A phenylalanine on a helix, with acidic residues close by, marks this site on a response regulator receiver protein from Pseudoxanthomas. The binder is a nanobody, numbered sequentially along its chain rather than by an antibody convention. All structures and changes in binding described here are computed, with none measured in the lab.

Target sequence: MSAPAKVLLVEDQFELRDLLCDVLQDMGMEVRTADDGNAALRILEEWPCDVLFSDIHMPGGVDGLALAATLLERHPEARVILASGHPRYQLAPLPAGTRFLQKPFRLGQFTDLIREALPA

Starting nanobody: EVQLVESGGGLVKPGGSLRLSCAASGRTFRIYSMAWFRQAPGKEREFVSAISRRGRLAYADSVKGRFTISRDNAKNSLYLQMNSLRAEDTAVYYCAAILIILPDDGIQIKKYWGQGTLVTVSS

Here is the predicted structure of the unmutated complex.
């Protein structure tokens, strides 16, 4: 486990994306970011990640559920955290093994979920 | 509270250049992510560009390759270099300071605005 964990952070709001990217890098992660699902798919083609953190709802036709499915099809060992401003009961069922984070969230909730997603 | 004053606006011909400045006072500039927004007559305020505390950049698609945002933390100043200006860039340009707040019930984002500087691109 000498290489840093790879996290793909997909968030359309610049300020939140910037904060969370800083936090992940300070935790020792290798981070790539995308502001929509299409950009995220292009990154995943060349850079499979250990952890995907993504909004569920994004403009442009590719949502976080589609991203999760794409990643897990080729990399079932990857971990997925999905975020939404809607409470979980208002959402379609999430893929098995994914974690959910409702916005707004505390920074500690985010970092705890990331740590739980990393290999021991 | 942070106070923001924009300058550098004016009248310019299409294809020309302008450099906008935003001077911050009242609070330490370093703690803010900074952004430019613009508002054309009769339209809603729209995002132009942003630069984070650590220097990450974002640009609206309509300005990529033509505009460059930068900041100077020692001078408490934000800049926007605008090249290859077009008539559709005509707007009041606003400096924004963005503070991330971490209260117990979740991450909050506060924005502070300057008064704006007018850029007119006309033949």
């Amino acid at each position: 486990m000498s290489a840093p964990a790879k996290v793909l952070l997909v968030e359309d709001q610049f300020e939140l994306r910037d904060l969370l990217c800083d936090v992940l890098q300070d935790m020792g992660m290798e981070v790539r970011t995308a502001d929509d699902g299409n950009a995220a798919l292009r990154i995943l083609e060349e850079w499979p990640c250990d952890v995907l953190f993504s909004d569920i709802h994004m403009p442009g036709g590719v949502d976080g559920l589609a991203l999760a499915a794409t990643l897990l099809e080729r990399h079932p060992e990857a971990r997925v955290i999905l975020a939404s401003g809607h409470p979980r009961y208002q959402l379609a069922p999430l893929p098995a093994g994914t974690r959910f984070l409702q916005k707004p969230f505390r920074l500690g909730q985010f970092t705890d979920l990331i740590r739980e997603a990393l290999p021991a | 509270e942070v106070q923001l004053v924009e300058s550098g606006g004016g009248l310019v011909k299409p294809g020309g250049s302008l450099r906008l400045s935003c001077a911050a006072s009242g609070r330490t500039f370093r703690i803010y992510s900074m952004a430019w927004f613009r508002q054309a007559p009769g339209k809603e305020r729209e995002f132009v560009s942003a630069i984070s505390r650590r220097g990450r950049l974002a640009y609206a698609d309509s300005v990529k390759g033509r505009f460059t945002i930068s900041r100077d933390n020692a001078k408490n100043s934000l800049y926007l270099q605008m090249n290859s200006l077009r008539a559709e860039d005509t707007a009041v340009y606003y400096c924004a300071a963005i503070l991330i707040i971490l209260p117990d019930d979740g991450i909050q984002i506060k924005k502070y605005w300057g008064q704006g500087t007018l850029v007119t691109v006309s033949s």

Each variant makes one substitution in the baseline, the best nanobody up to that point.

What does Ala50→Leu in CDR2 do? It underperforms in silico. Ala50 rests against the target's Phe14, and with leucine the complex cannot be modelled reliably. The space beside the ring may be too tight for a larger side chain.

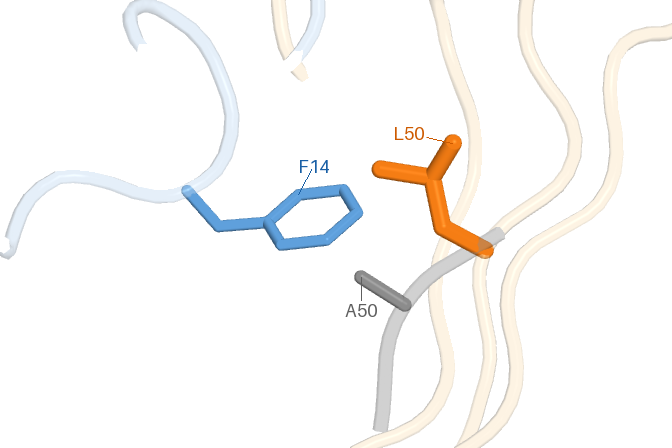
Ala50→Leu is shown with the old side chain in gray, the new one in orange and the target's Phe14 in blue. Here and below, any dashes link polar atoms that lie close in one sampled model; only those that persist from model to model count as bonds in the text.

How does Arg54→Asn, also in CDR2, fare? The prediction is essentially unchanged, so the baseline keeps arginine. Arg54 lies against the target's Asp22 and forms a salt bridge with it, while asparagine offers the same residue a hydrogen bond. A neutral polar partner apparently serves about as well.

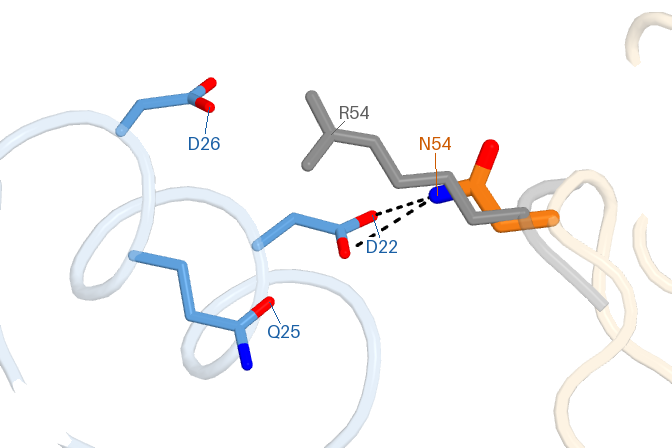
Arg54→Asn is shown with the target's Asp22, Gln25 and Asp26.

What follows from Arg56→Met in the same loop? The result is a predicted loss. Arg56 forms salt bridges with the target's Asp18 and Asp22, touches Cys21 and hydrogen-bonds to Gln25. The variant has no dependable placement, plausibly because methionine is long but lacks arginine's charge and hydrogen-bond donors.

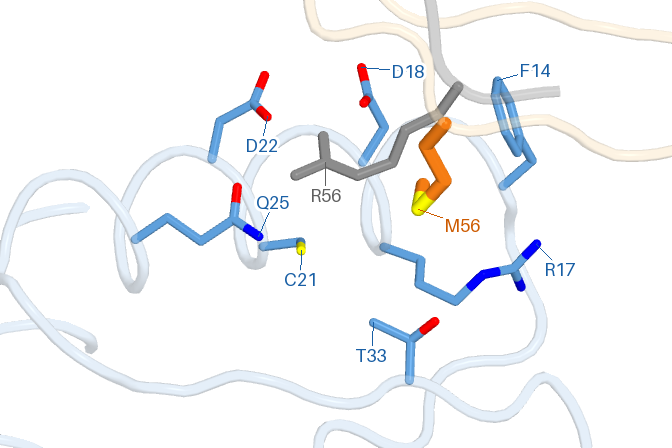
Arg56→Met is shown with target residues including Asp18, Cys21, Desp22 and Gln25.

And Arg56→Ile? This variant also underperforms in silico, and its binding geometry is uncertain. Branched, nonpolar isoleucine cannot pair with the target's aspartates either, which suggests that hydrophobic bulk is no replacement for arginine's polar contacts.

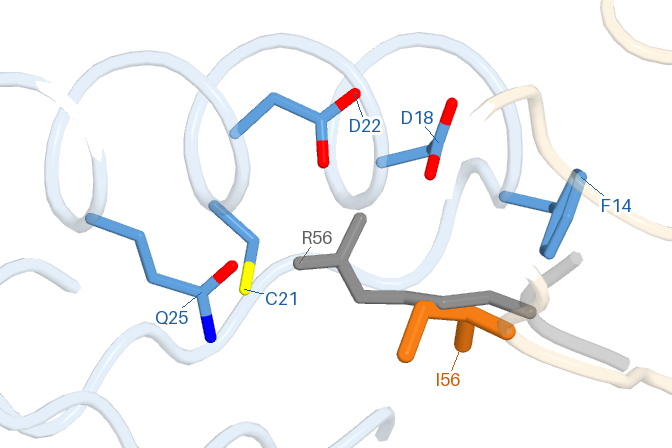
Arg56→Ile appears with the target's Phe14, Asp18, Cys21, Asp22 and Gln25.

What is the effect of Ser52→Arg in CDR2? It is predicted to destabilize the complex. Ser52 sits against the target's Phe14, and no trustworthy arrangement emerges with arginine. Although the target helix is acidic, this position probably has too little room for a long, charged side chain.

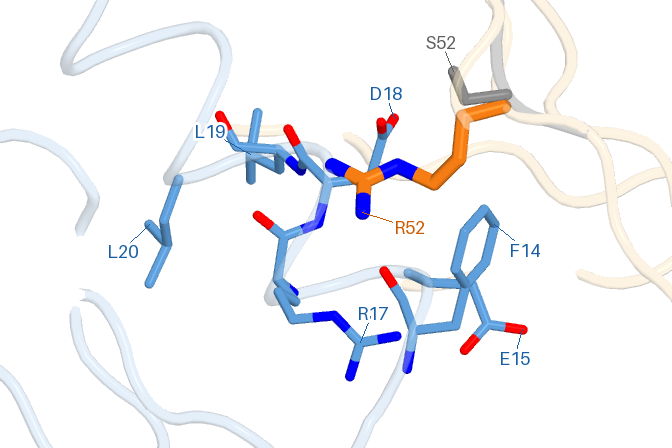
Ser52→Arg is laid onto the earlier design's pose, with target residues including Phe14, Arg17 and Asp18.

How does Ala58→Ser in CDR2 compare? It is about level in silico and is not carried forward. Serine keeps alanine's contact with the target's Phe14 and adds a hydrogen bond to its Arg17, while the binder's Phe47 also meets the ring. These added contacts bring no evident benefit, perhaps because the new bond merely replaces one to water.

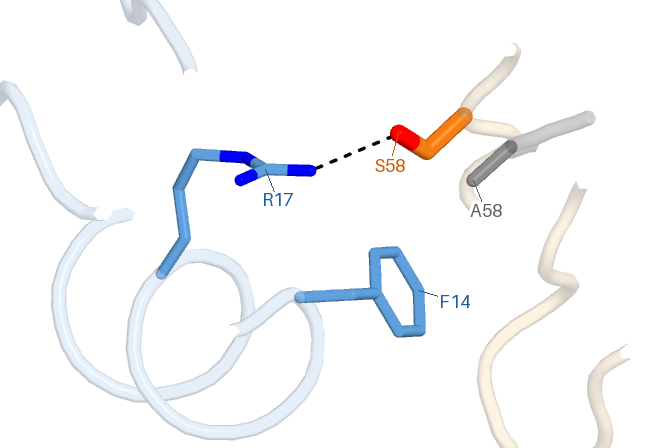
Ala58→Ser is shown with the target's Phe14 and Arg17.

What happens with Ile109→Asn in CDR3? A large predicted loss follows. Ile109 leans on the target's Glu15, and the asparagine variant cannot be placed with confidence. Glutamate has a nonpolar stem beneath its charged tip, which isoleucine may cover better than a polar amide can.

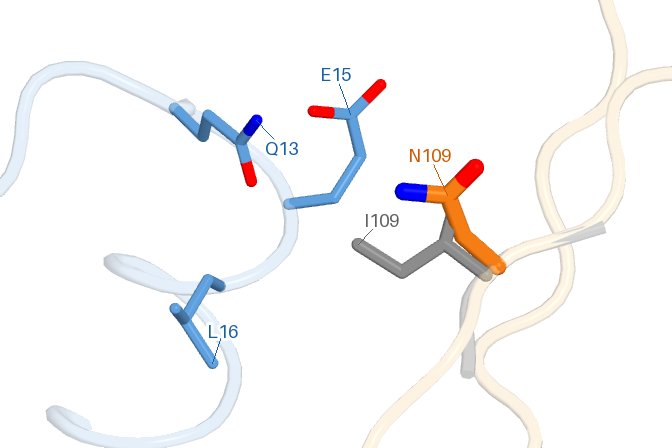
Ile109→Asn appears with the target's Gln13, Glu15 and Leu16.

Back in CDR2, what does Arg54→Glu do? It underperforms in silico, leaving no reliable model of the contacts. An acid now stands where arginine pairs with the target's Asp22. Since neutral asparagine is tolerated here, charge repulsion is a likelier cause than the missing salt bridge alone.

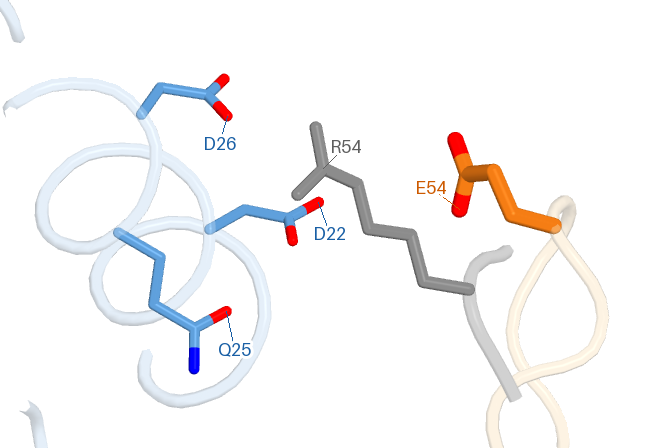
Arg54→Glu is shown with the target's Asp22, Gln25 and Asp26.

How does Asp105→Gly in CDR3 fare? It gives a large predicted gain and becomes the baseline. Aspartate only grazes the target's Pro104 and Arg106, whereas glycine makes a main-chain hydrogen bond with the backbone of its Leu107. Glycine's flexibility may let the loop settle into a better fit.

Other contacts shift too. The binder's Ser33 gains a hydrogen bond to the target's Asp18, and the binder's Asp104 gains a backbone hydrogen bond to the target's Arg106. There are apparent costs: framework Asp61 approaches the like-charged target Asp36, the binder's Ser52 leaves the target's Phe14, and the binder's Ile107 loses its backbone bond to target Phe105 and its contact with target Leu107.

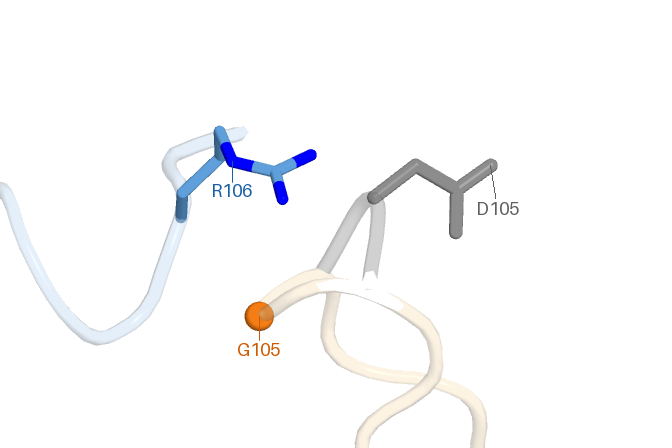
Asp105→Gly is shown with the target's Arg106, the old binder laid onto the new pose.

What comes of Lys111→Asp in CDR3? It is predicted to destabilize the complex severely. Lys111 lies along the target's Glu15 and forms a salt bridge with it. The variant's position is uncertain, but a shorter side chain of opposite charge presumably turns that attraction into repulsion.

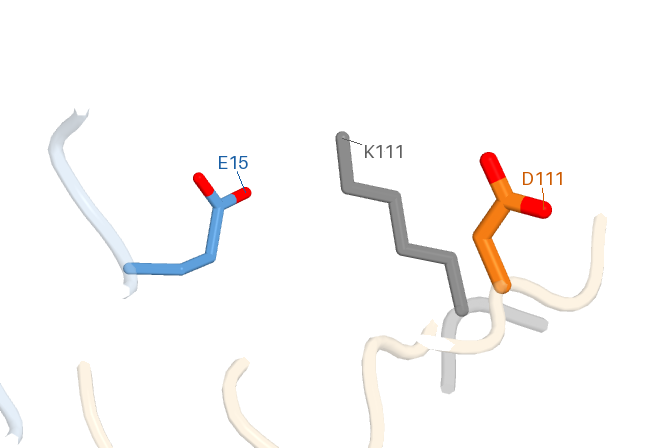
Lys111→Asp is shown with the target's Glu15.

What about Ile98→Lys in the same loop? It underperforms by a wide margin in silico. Ile98 also presses against the target's Glu15, and lysine yields no convincing complex. Lysine could in principle pair with glutamate, but this spot seems to need compact nonpolar packing.

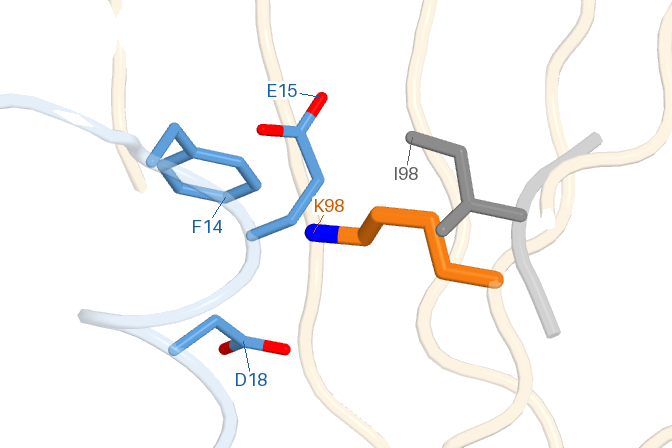
Ile98→Lys appears with the target's Phe14, Glu15 and Asp18.

How does Arg30→Ser in CDR1 compare? It makes no appreciable predicted difference, and Arg30 stays. Neither side chain keeps a consistent contact with the target, which probably explains the tolerance.

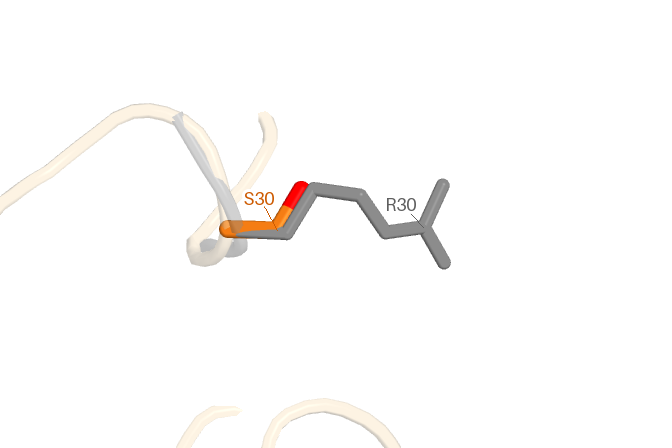
Arg30→Ser is shown with no target residue near enough to draw.

What does Ser33→Asn in CDR1 do? The predicted loss is large. Both side chains hydrogen-bond to the target's Asp18, but in the variant the binder's Lys111 no longer nestles against the target's Glu15. The larger amide may disturb the surrounding fit, though the contacts hardly explain so steep a drop.

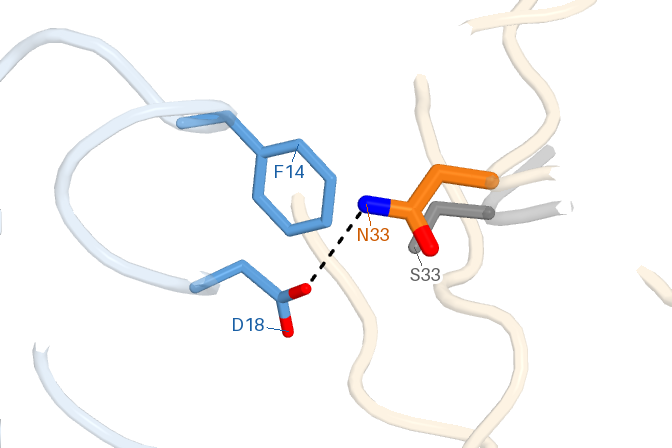
Ser33→Asn is shown with the target's Phe14 and Asp18.

What is the effect of Gly106→Trp in CDR3? This variant far outperforms the baseline in silico and replaces it. Glycine merely brushes the target's Arg106, while tryptophan spreads across its Pro104, Phe105 and Arg106. The binder's Ile107 regains its backbone bond with target Phe105 and its contact with target Leu107, although the binder's Ser33 loses its bond to target Asp18. The broad indole ring likely covers surface that glycine leaves bare and steadies the adjoining loop.

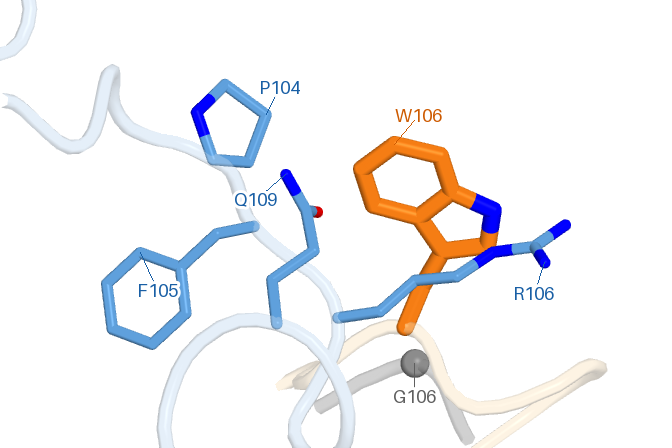
Gly106→Trp appears with the target's Pro104, Phe105, Arg106 and Gln109.

Next door in CDR3, how does Gly105→Arg fare? It brings a large predicted loss. The backbone hydrogen bond to the target's Leu107 survives, but the binder's Leu102 loses contact with that leucine. With both aspartate and arginine trailing glycine, the loop probably fits best without a side chain here.

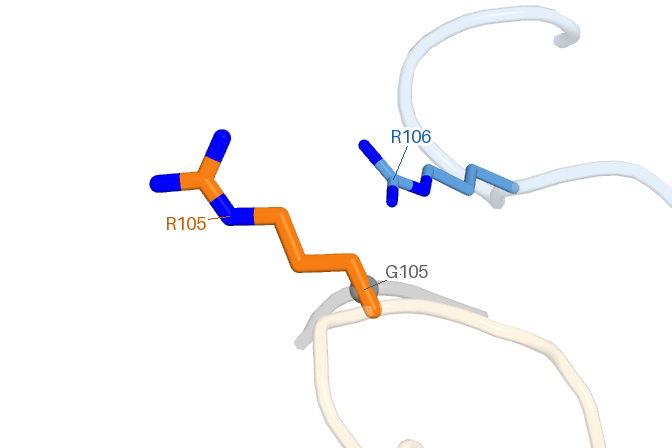
Gly105→Arg is shown with the target's Arg106.

What happens with Ala50→Arg in CDR2? It is predicted to destabilize the complex greatly. Arginine still touches the target's Phe14, yet the binder's Ile107 loses its backbone bond to the target's Phe105. Together with the leucine result, this suggests that bulk at position 50 upsets the seating of the nanobody.

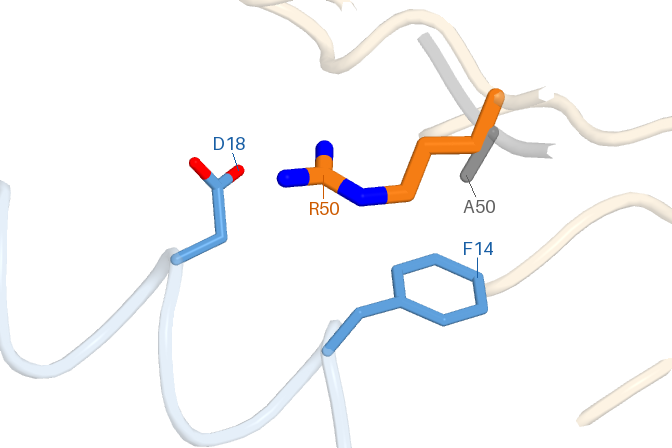
Ala50→Arg is shown with the target's Phe14 and Asp18.

How does Ser33→Tyr in CDR1 compare? It underperforms in silico. In this baseline serine only skims the target's Phe14 and Asp18, whereas tyrosine lies against both, reaches Glu15 and hydrogen-bonds to Asp18. The binder's Ser52 also returns to the Phe14 ring. However, the binder's Arg54 loses its packing against target Asp22 and its salt bridge to target Asp26, and the binder's Arg56 parts from target Cys21. As with asparagine, a larger residue here seems to cost contacts elsewhere.

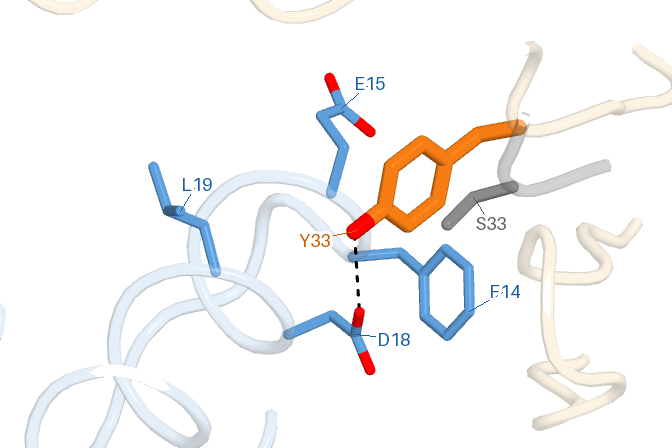
Ser33→Tyr appears with the target's Phe14, Glu15, Asp18 and Leu19.

The best design overall carries Asp105→Gly and Gly106→Trp. It far outperforms the starting nanobody in silico, and its interface is modelled with confidence.

Final nanobody: EVQLVESGGGLVKPGGSLRLSCAASGRTFRIYSMAWFRQAPGKEREFVSAISRRGRLAYADSVKGRFTISRDNAKNSLYLQMNSLRAEDTAVYYCAAILIILPDGWIQIKKYWGQGTLVTVSS

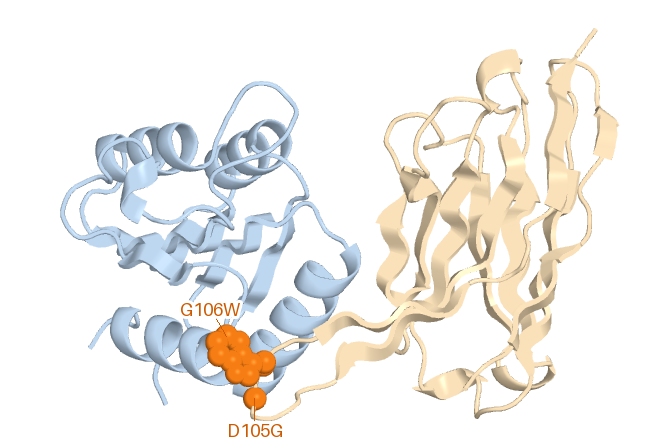
The final complex is shown with the target in pale blue, the binder in pale orange and the side chains that differ from the start as orange spheres.

Against this target, the predictions favor a CDR3 that fits closely along the stretch from Pro104 to Leu107. On the binder, that means glycine at 105, a broad tryptophan ring at 106, and backbone hydrogen bonds from Gly105 and Ile107. The binder's Ile100, Leu102 and Ile107 add nonpolar contacts, though no variant tests them. Around the target's Glu15, the favored arrangement is hydrophobic packing from Ile98 and Ile109 with a positive charge from Lys111.

In CDR2, the predictions favor Arg56 facing the target's Asp18 and Asp22, and either arginine or neutral asparagine at 54. Near the target's Phe14, they favor small side chains at binder positions 33, 50 and 52, with alanine or serine at 58. They disfavor bulk at 33, 50, 52 and 105, acids at 54 and 111, nonpolar replacements at 56, and polar or charged ones at 98 and 109. An added contact is a poor guide on its own, because the fit of the whole interface can shift with it.